The target is an ankyrin repeat domain-containing protein from Streptomyces: MEINEYETLSMLLASGADPDEVCFELTLLTHAIDLEGDGHLQTNYPLNTASTAILLAYGADPRLPAIDGETPLQIADYYHHEPAQRLLQRFLALTPAKSPGSARDG

The starting design is a 70-residue minibinder: MSEREREEALAMVRIMSDLRILIILHLTHRMVKELKREGREEEAAELERFGREAFEIYRERRKRRRARRQ

The two are predicted to dock like this:
């Protein structure tokens, strides 16, 4: 992963892109964790959490699942992606849970 | 965008990292929405077709990655 790609992601988000918007059936957060975990498995390089961290910093919802139902934590657990697990847990503690059924009054 | 230009762009997508493809898909999505808001429907449709083709490249890569591990 090149440093330029992290800057490009940051610029996309800073320009107003919604980190939780579903584009072509994707959310950025779940796919970023999947890519980070897969990169480690394919290369044996240390787990990288840079894209996950950037997305969380720009307000990505740590609970929002991919369209197939996998949550960010479930994907991180699958890969044993401890850096992503720690980041997700930290943001979960800072962000109240959003239940789809209980958000009606909001 | 001519068909040659589209094929050249897709050839570049095929050599990009998966993260860069995700970024391009989101940029494409936003540009399509902007073009539609400006009434530029033909340009929007052309860009959307590029986006769907780029998405297929990403989806095939993701499927191969998961099959190798499973």
């Amino acid at each position: 992963m090149e440093i330029n790609e992290y800057e490009t992601l940051s610029m996309l988000l800073a320009s107003g892109a919604d980190p939780d918007e579903v584009c072509f059936e994707l959310t950025l957060l779940t796919h970023a964790i999947d890519l980070e975990g897969d990169g480690h498995l394919q290369t044996n390089y240390p787990l990288n959490t840079a894209s996950t961290a950037i997305l969380l910093a720009y307000g990505a919802d740590p609970r929002l699942p991919a369209i197939d139902g996998e949550t960010p934590l479930q994907i991180a657990d699958y890969y044993h992606h401890e850096p992503a697990q720690r980041l997700l847990q930290r943001f979960l503690a800072l962000t109240p849970a959003k239940s789809p059924g209980s958000a009606r009054d909001g | 965008m001519s068909e040659r230009e589209r094929e050249e762009a897709l050839a570049m997508v095929r050599i990009m990292s998966d993260l860069r493809i995700l970024i391009i898909l989101h940029l494409t999505h936003r540009m399509v929405k902007e073009l539609k808001r400006e009434g530029r429907e033909e340009e929007a449709a052309e860009l959307e077709r590029f986006g769907r083709e780029a998405f297929e490249i990403y989806r095939e890569r993701r499927k191969r990655r998961r099959a190798r591990r499973q």

The binder meets the target mainly through helices 2 and 3. Helix 2 lies across a largely nonpolar surface that includes target L9, L12, L28 and L35, and both helices touch target loop residues F24 and L26. Helix 3 continues past target H31 to an acidic patch formed by D34, D38 and E70. All structures and outcomes here are computational predictions, and none has been checked by experiment.

## Variant 1: D18V

The starting design is the first lead. Its D18, in helix 2, rests against target L35 and is changed to valine. The modelled interaction gets weaker, and the variant cannot be placed reliably on the target. A branched, nonpolar side chain may fit this part of the helix poorly, despite the neighbouring leucine.

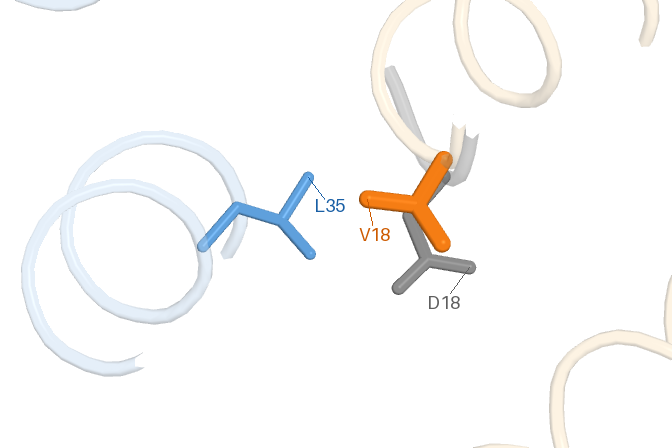
D18V is overlaid on the earlier design's pose, with the old side chain in gray, the new one in orange and target L35 in blue. Dashes in these pictures mark polar contacts in a single prediction; the description keeps to bonds found in a majority of the models.

## Variant 2: E48W

Binder E48, in helix 3, has no consistent contact with the target. With tryptophan in its place, the modelled interaction gets stronger, and this variant becomes the current lead.

W48 lies against target F24, probably helping to cover that aromatic ring in a way glutamate cannot. Elsewhere, binder L19 gains a contact with target S51, while binder R30 loses one with target A17.

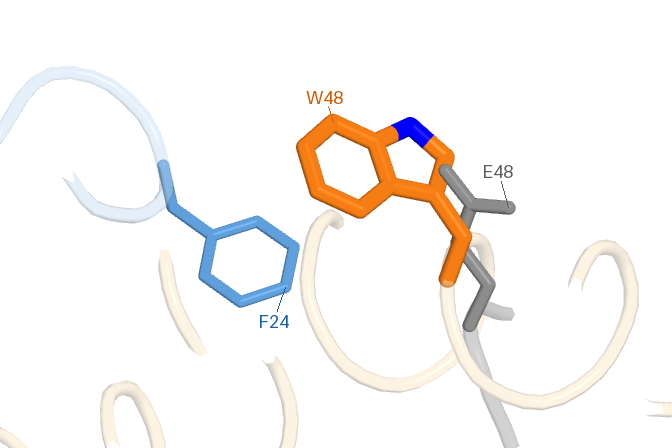
E48W is shown with target F24.

## Variant 3: K33R

Binder K33 in helix 2 forms a salt bridge with target E21, and arginine preserves its positive charge. The result is a stronger modelled interaction, so K33R joins E48W in the current lead.

R33 pairs with the same glutamate, perhaps with better geometry from its broad guanidinium group. The salt bridges of helix 3 also rearrange: binder R68 replaces R65 as the partner of target D38, and binder R69 pairs with target D34. The benefit may therefore not be wholly local.

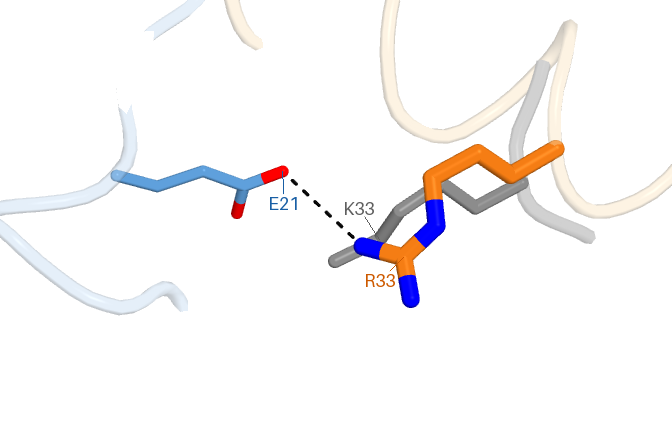
K33R is shown with target E21.

## Variant 4: D18Y

Binder D18, still touching target L35, now becomes tyrosine. The modelled interaction is much weaker, with no dependable binding arrangement. Taken with the valine result, this suggests that the position has little tolerance for added bulk or branching near the backbone.

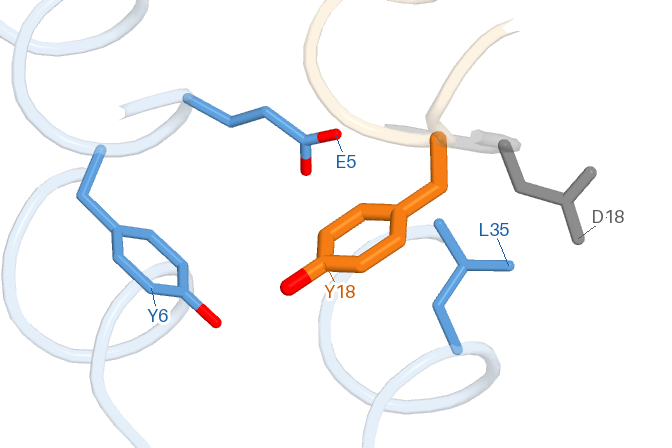
D18Y is overlaid on the earlier design's pose beside target E5, Y6 and L35.

## Variant 5: L25F

Phenylalanine replaces binder L25, a helix 2 residue that sits against target F24. This greatly weakens the modelled interaction and leaves the binder's placement uncertain. Two aromatic rings can pack well together, but only with enough room, and the space here may be sized for leucine.

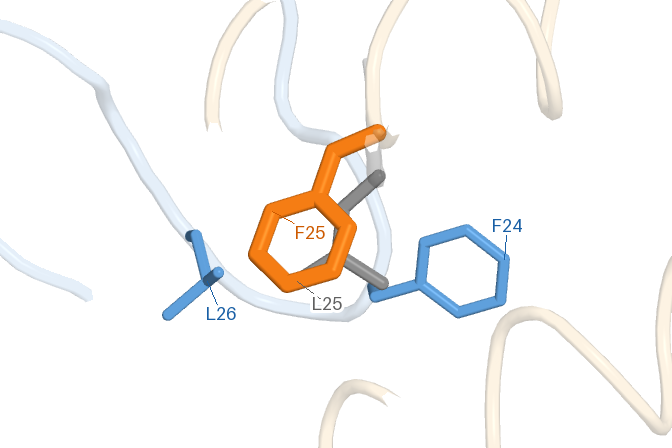
L25F is overlaid on the earlier design's pose beside target F24 and L26.

## Variant 6: H26F

Binder H26, in helix 2, touches target C23 and L28 in the current lead. Changing it to phenylalanine makes the modelled interaction far weaker, and no reliable set of contacts emerges. Phenylalanine is larger than histidine and lacks its ring nitrogens, so either size or polarity could be responsible.

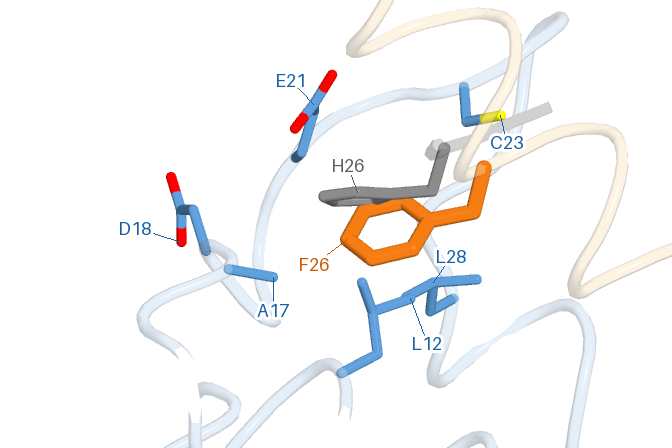
H26F is shown among target L12, A17, D18, E21, C23 and L28.

## Variant 7: H29Y

One turn along helix 2, binder H29 hydrogen bonds to target E21 and touches target C23. With tyrosine here, the modelled interaction becomes much stronger, and H29Y is carried forward.

Y29 gives up the hydrogen bond but lies against target E21, C23 and F24. Broader coverage of this loop probably outweighs the lost polar contact. Binder R65 also gains a contact with target D34.

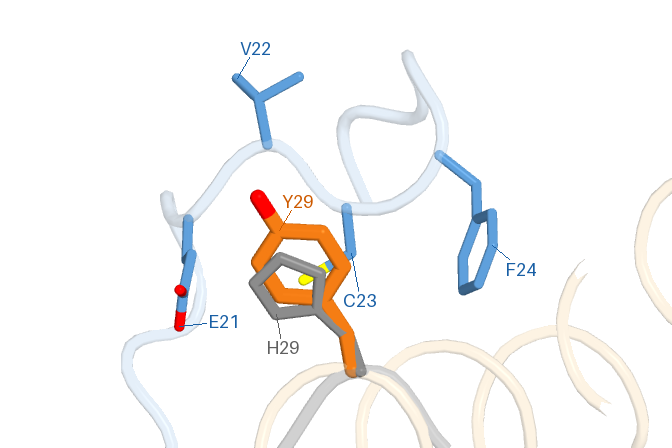
H29Y is shown with target E21, V22, C23 and F24.

## Variant 8: I23L and L25I

Two helix 2 residues change to their isomers: binder I23, which contacts target T8 and L9, and binder L25, which contacts target F24. The modelled interaction weakens sharply, and the complex has no well-defined pose. Because size and hydrophobicity hardly change, branching probably matters at one or both positions, although the pair does not reveal which.

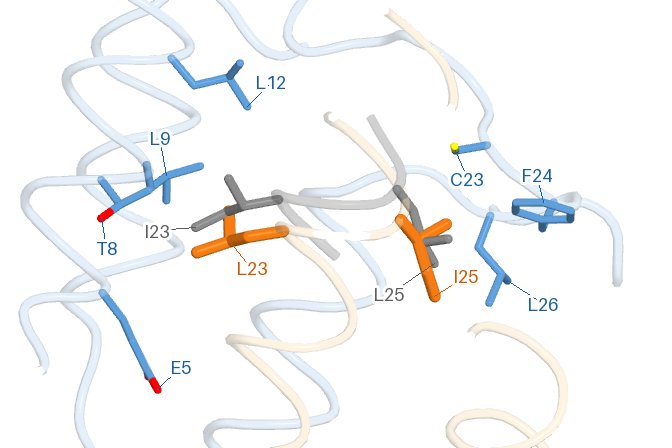
I23L and L25I are shown with target residues including T8, L9, L12 and F24.

## Variant 9: I23K

Binder I23, next to target T8 and L9, is changed alone to lysine. A far weaker modelled interaction follows, without a trustworthy placement of the binder. The likely cost is putting a charge against a mostly nonpolar stretch of target helix, where it would have to shed water.

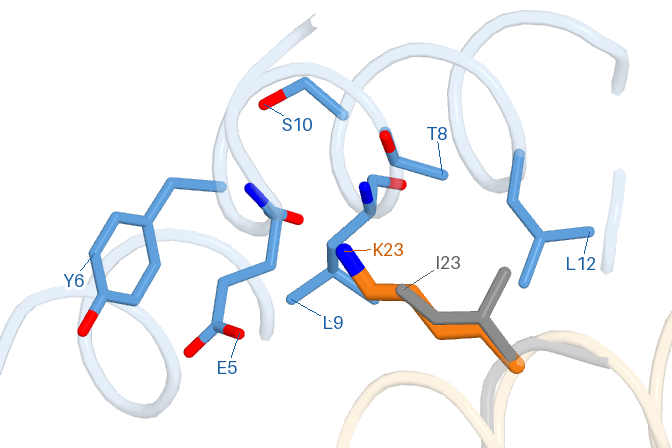
I23K is overlaid on the earlier design's pose near target E5, T8, L9 and L12.

## Variant 10: W48L

Leucine replaces binder W48, which lies against target F24. The modelled interaction gets weaker, so the current lead keeps tryptophan. L48 still reaches F24, suggesting that contact alone is not enough and that the broad indole ring covers it more effectively.

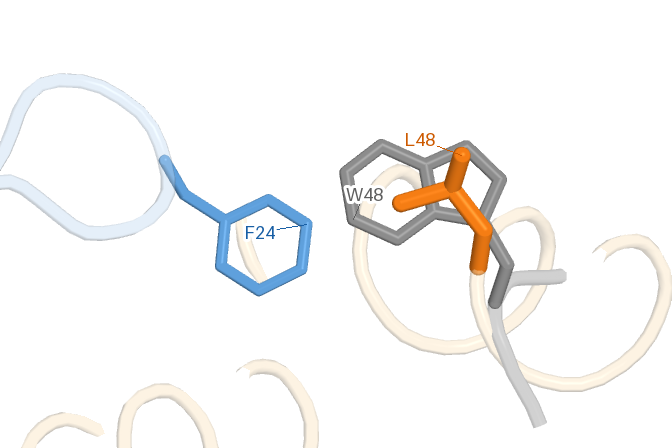
W48L is shown with target F24.

## Variant 11: L25F and R33A

Binder L25, beside target F24, becomes phenylalanine, while binder R33, the partner of target E21, becomes alanine. Together they leave the modelled interaction much weaker and the pose unresolved. Alanine cannot form a salt bridge, but L25F was already very costly alone in an earlier lead, so the share due to R33A is unknown.

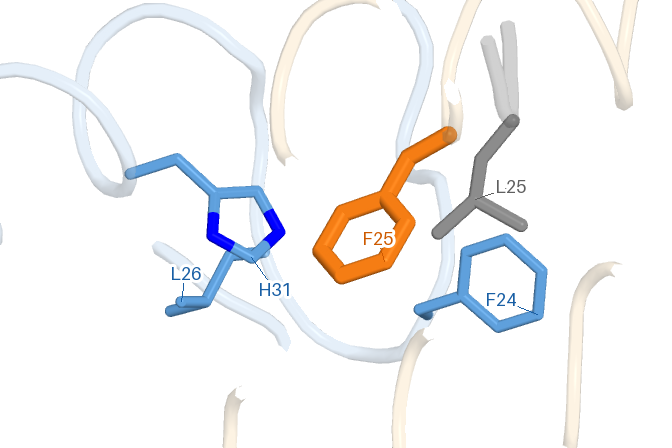
The L25F mutation is shown with target F24, L26 and H31.

## Variant 12: H26Y and R62N

Binder H26, now touching target L12, C23 and L28, becomes tyrosine. Binder R62 in helix 3, which touches target H31 and forms a salt bridge with target D68, becomes asparagine. The modelled interaction gets far weaker.

The binder shifts on the target. Y26 contacts target A17, C23 and L28 and hydrogen bonds to the backbone of target D18, while N62 hydrogen bonds to target D34 and touches D38. Binder Y29 loses target F24, binder F55 loses target L26, and binder D18 comes close to the like-charged target D38. An oversized ring at position 26 could drive this shift, consistent with H26F, but the two mutations are not separated here.

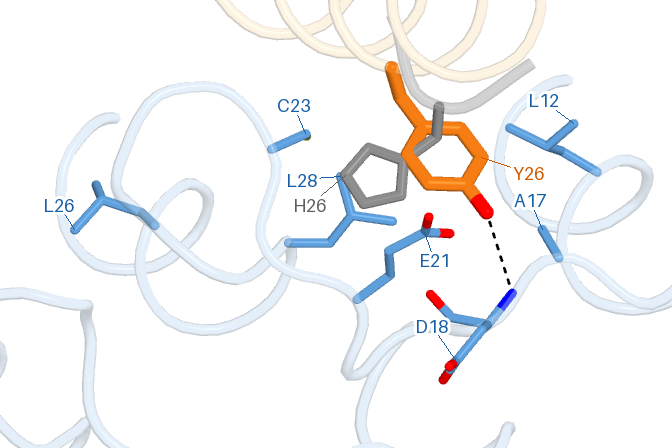
The H26Y mutation is shown with target residues including L12, A17, D18, C23 and L28.

## Variant 13: H26L

Leucine now takes the place of binder H26 among target L12, C23 and L28. The modelled interaction is much weaker than that of the current lead.

The leucine touches target L12, A17 and L28 but misses C23, and binder R65 no longer rests on target D34. Across the substitutions at position 26, the simplest inference is that the site suits histidine's combination of a small, flat ring and polarity.

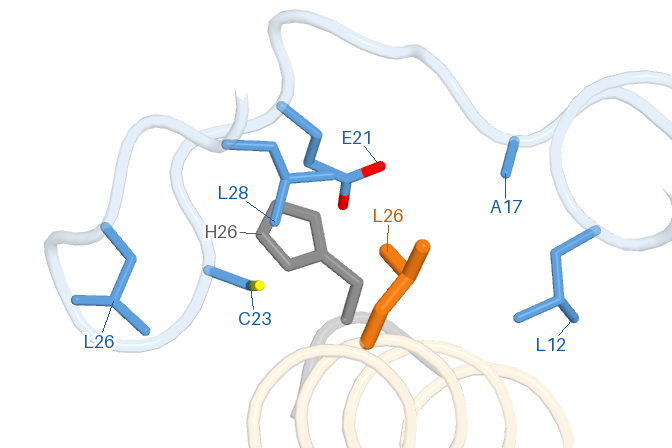
H26L is shown among target L12, A17, E21, C23, L26 and L28.

## Variant 14: F55I

Binder F55 in helix 3 spans target F24 and L26. Substituting isoleucine weakens the modelled interaction, and the lead is unchanged.

I55 touches both residues too, but the surrounding contacts rearrange. Binder R59 and R62 gain salt bridges to target E25 and D34, respectively, while binder R65 loses packing against target D34 and L35, and binder R66 loses its bridge to target D68. These mixed changes do not clearly explain the result.

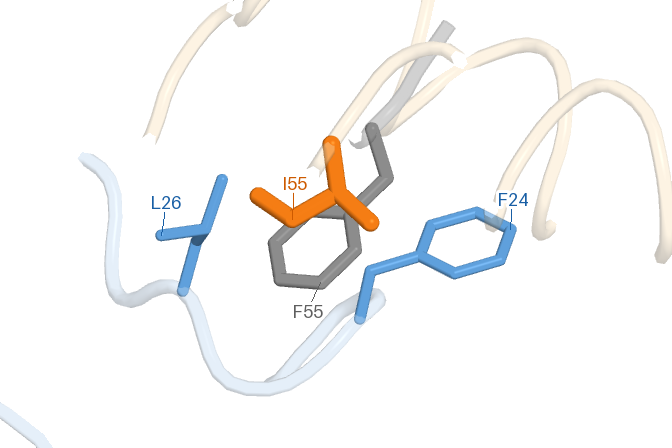
F55I is shown with target F24 and L26.

## Variant 15: D18S and R62L

Serine replaces binder D18 beside target L35, and leucine replaces binder R62, which touches target H31 and pairs with target D68. The modelled interaction strengthens, and both mutations enter the current lead.

S18 keeps the contact with target L35, and L62 stays against target H31 without the salt bridge. Binder R20 gains a hydrogen bond to target T8. A small, neutral serine may suit the edge of an acidic surface, and leucine may supply the packing needed at H31, but neither can be credited alone.

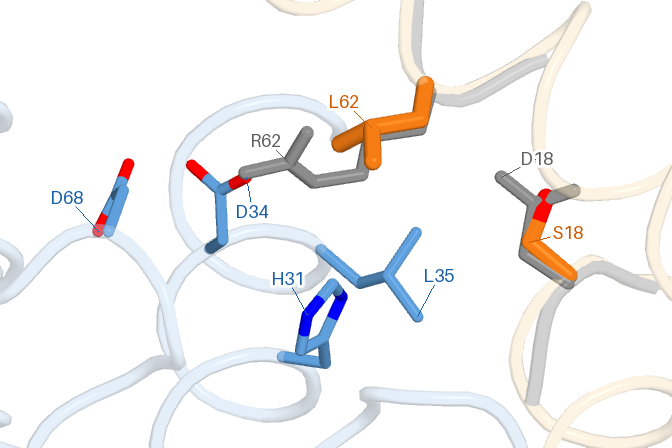
D18S and R62L are shown with target H31, D34, L35 and D68.

## Variant 16: L27F and F55L

Binder L27 in helix 2, which touches target L12, becomes phenylalanine, and binder F55, on target F24 and L26, becomes leucine. The modelled interaction is essentially unchanged, and the current lead stays as it is.

F27 remains on target L12, L55 keeps target F24 but loses L26, and binder L22 gains target L28. Both mutations may be tolerated, or their effects may cancel.

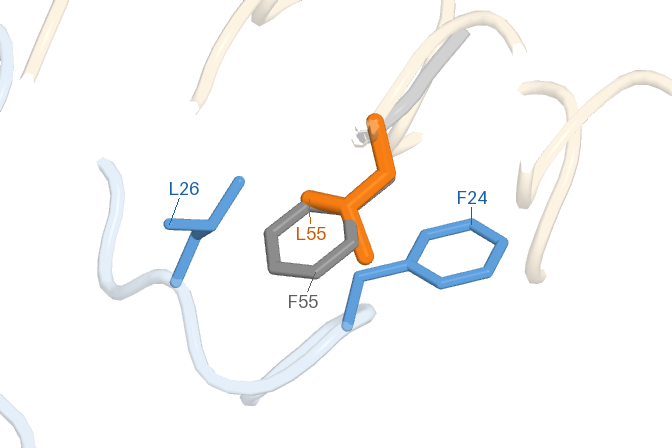
The F55L mutation is shown with target F24 and L26.

## The final design and what the target favors

The best design overall is variant 15, which carries D18S, H29Y, K33R, E48W and R62L. Its modelled interaction is much stronger than that of the start, and its interface is predicted with confidence.

Its sequence is: MSEREREEALAMVRIMSSLRILIILHLTYRMVRELKREGREEEAAELWRFGREAFEIYRERLKRRRARRQ

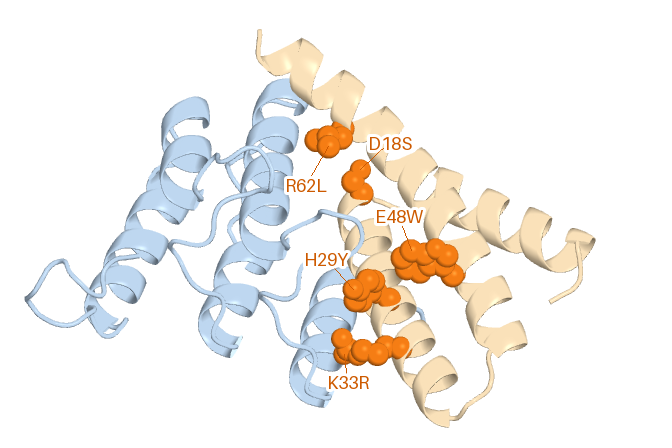
The final complex is shown with the target in pale blue, the binder in pale orange and the side chains that differ from the start as orange spheres.

The predictions favor a binder that surrounds target F24 with well-fitted side chains: tyrosine at binder position 29, tryptophan at 48, leucine at 25 and phenylalanine at 55. Isoleucine at 55 does less well, although leucine is tolerated alongside L27F. Along helix 2, they favor isoleucine at 23 against target T8, L9 and L12, and histidine at 26, which in the final model also hydrogen bonds to the backbone of target D18.

Around this core, the preferred design has arginine at binder position 33 facing target E21, and serine at 18 together with leucine at 62. Binder R65, R66, R68 and R69 form salt bridges with the acidic patch, though no variant tests them directly. The predictions argue against valine or tyrosine at binder position 18, lysine at 23, phenylalanine at 25, exchanging the isomers at 23 and 25 together, larger rings or leucine at 26, and shrinking tryptophan to leucine at 48.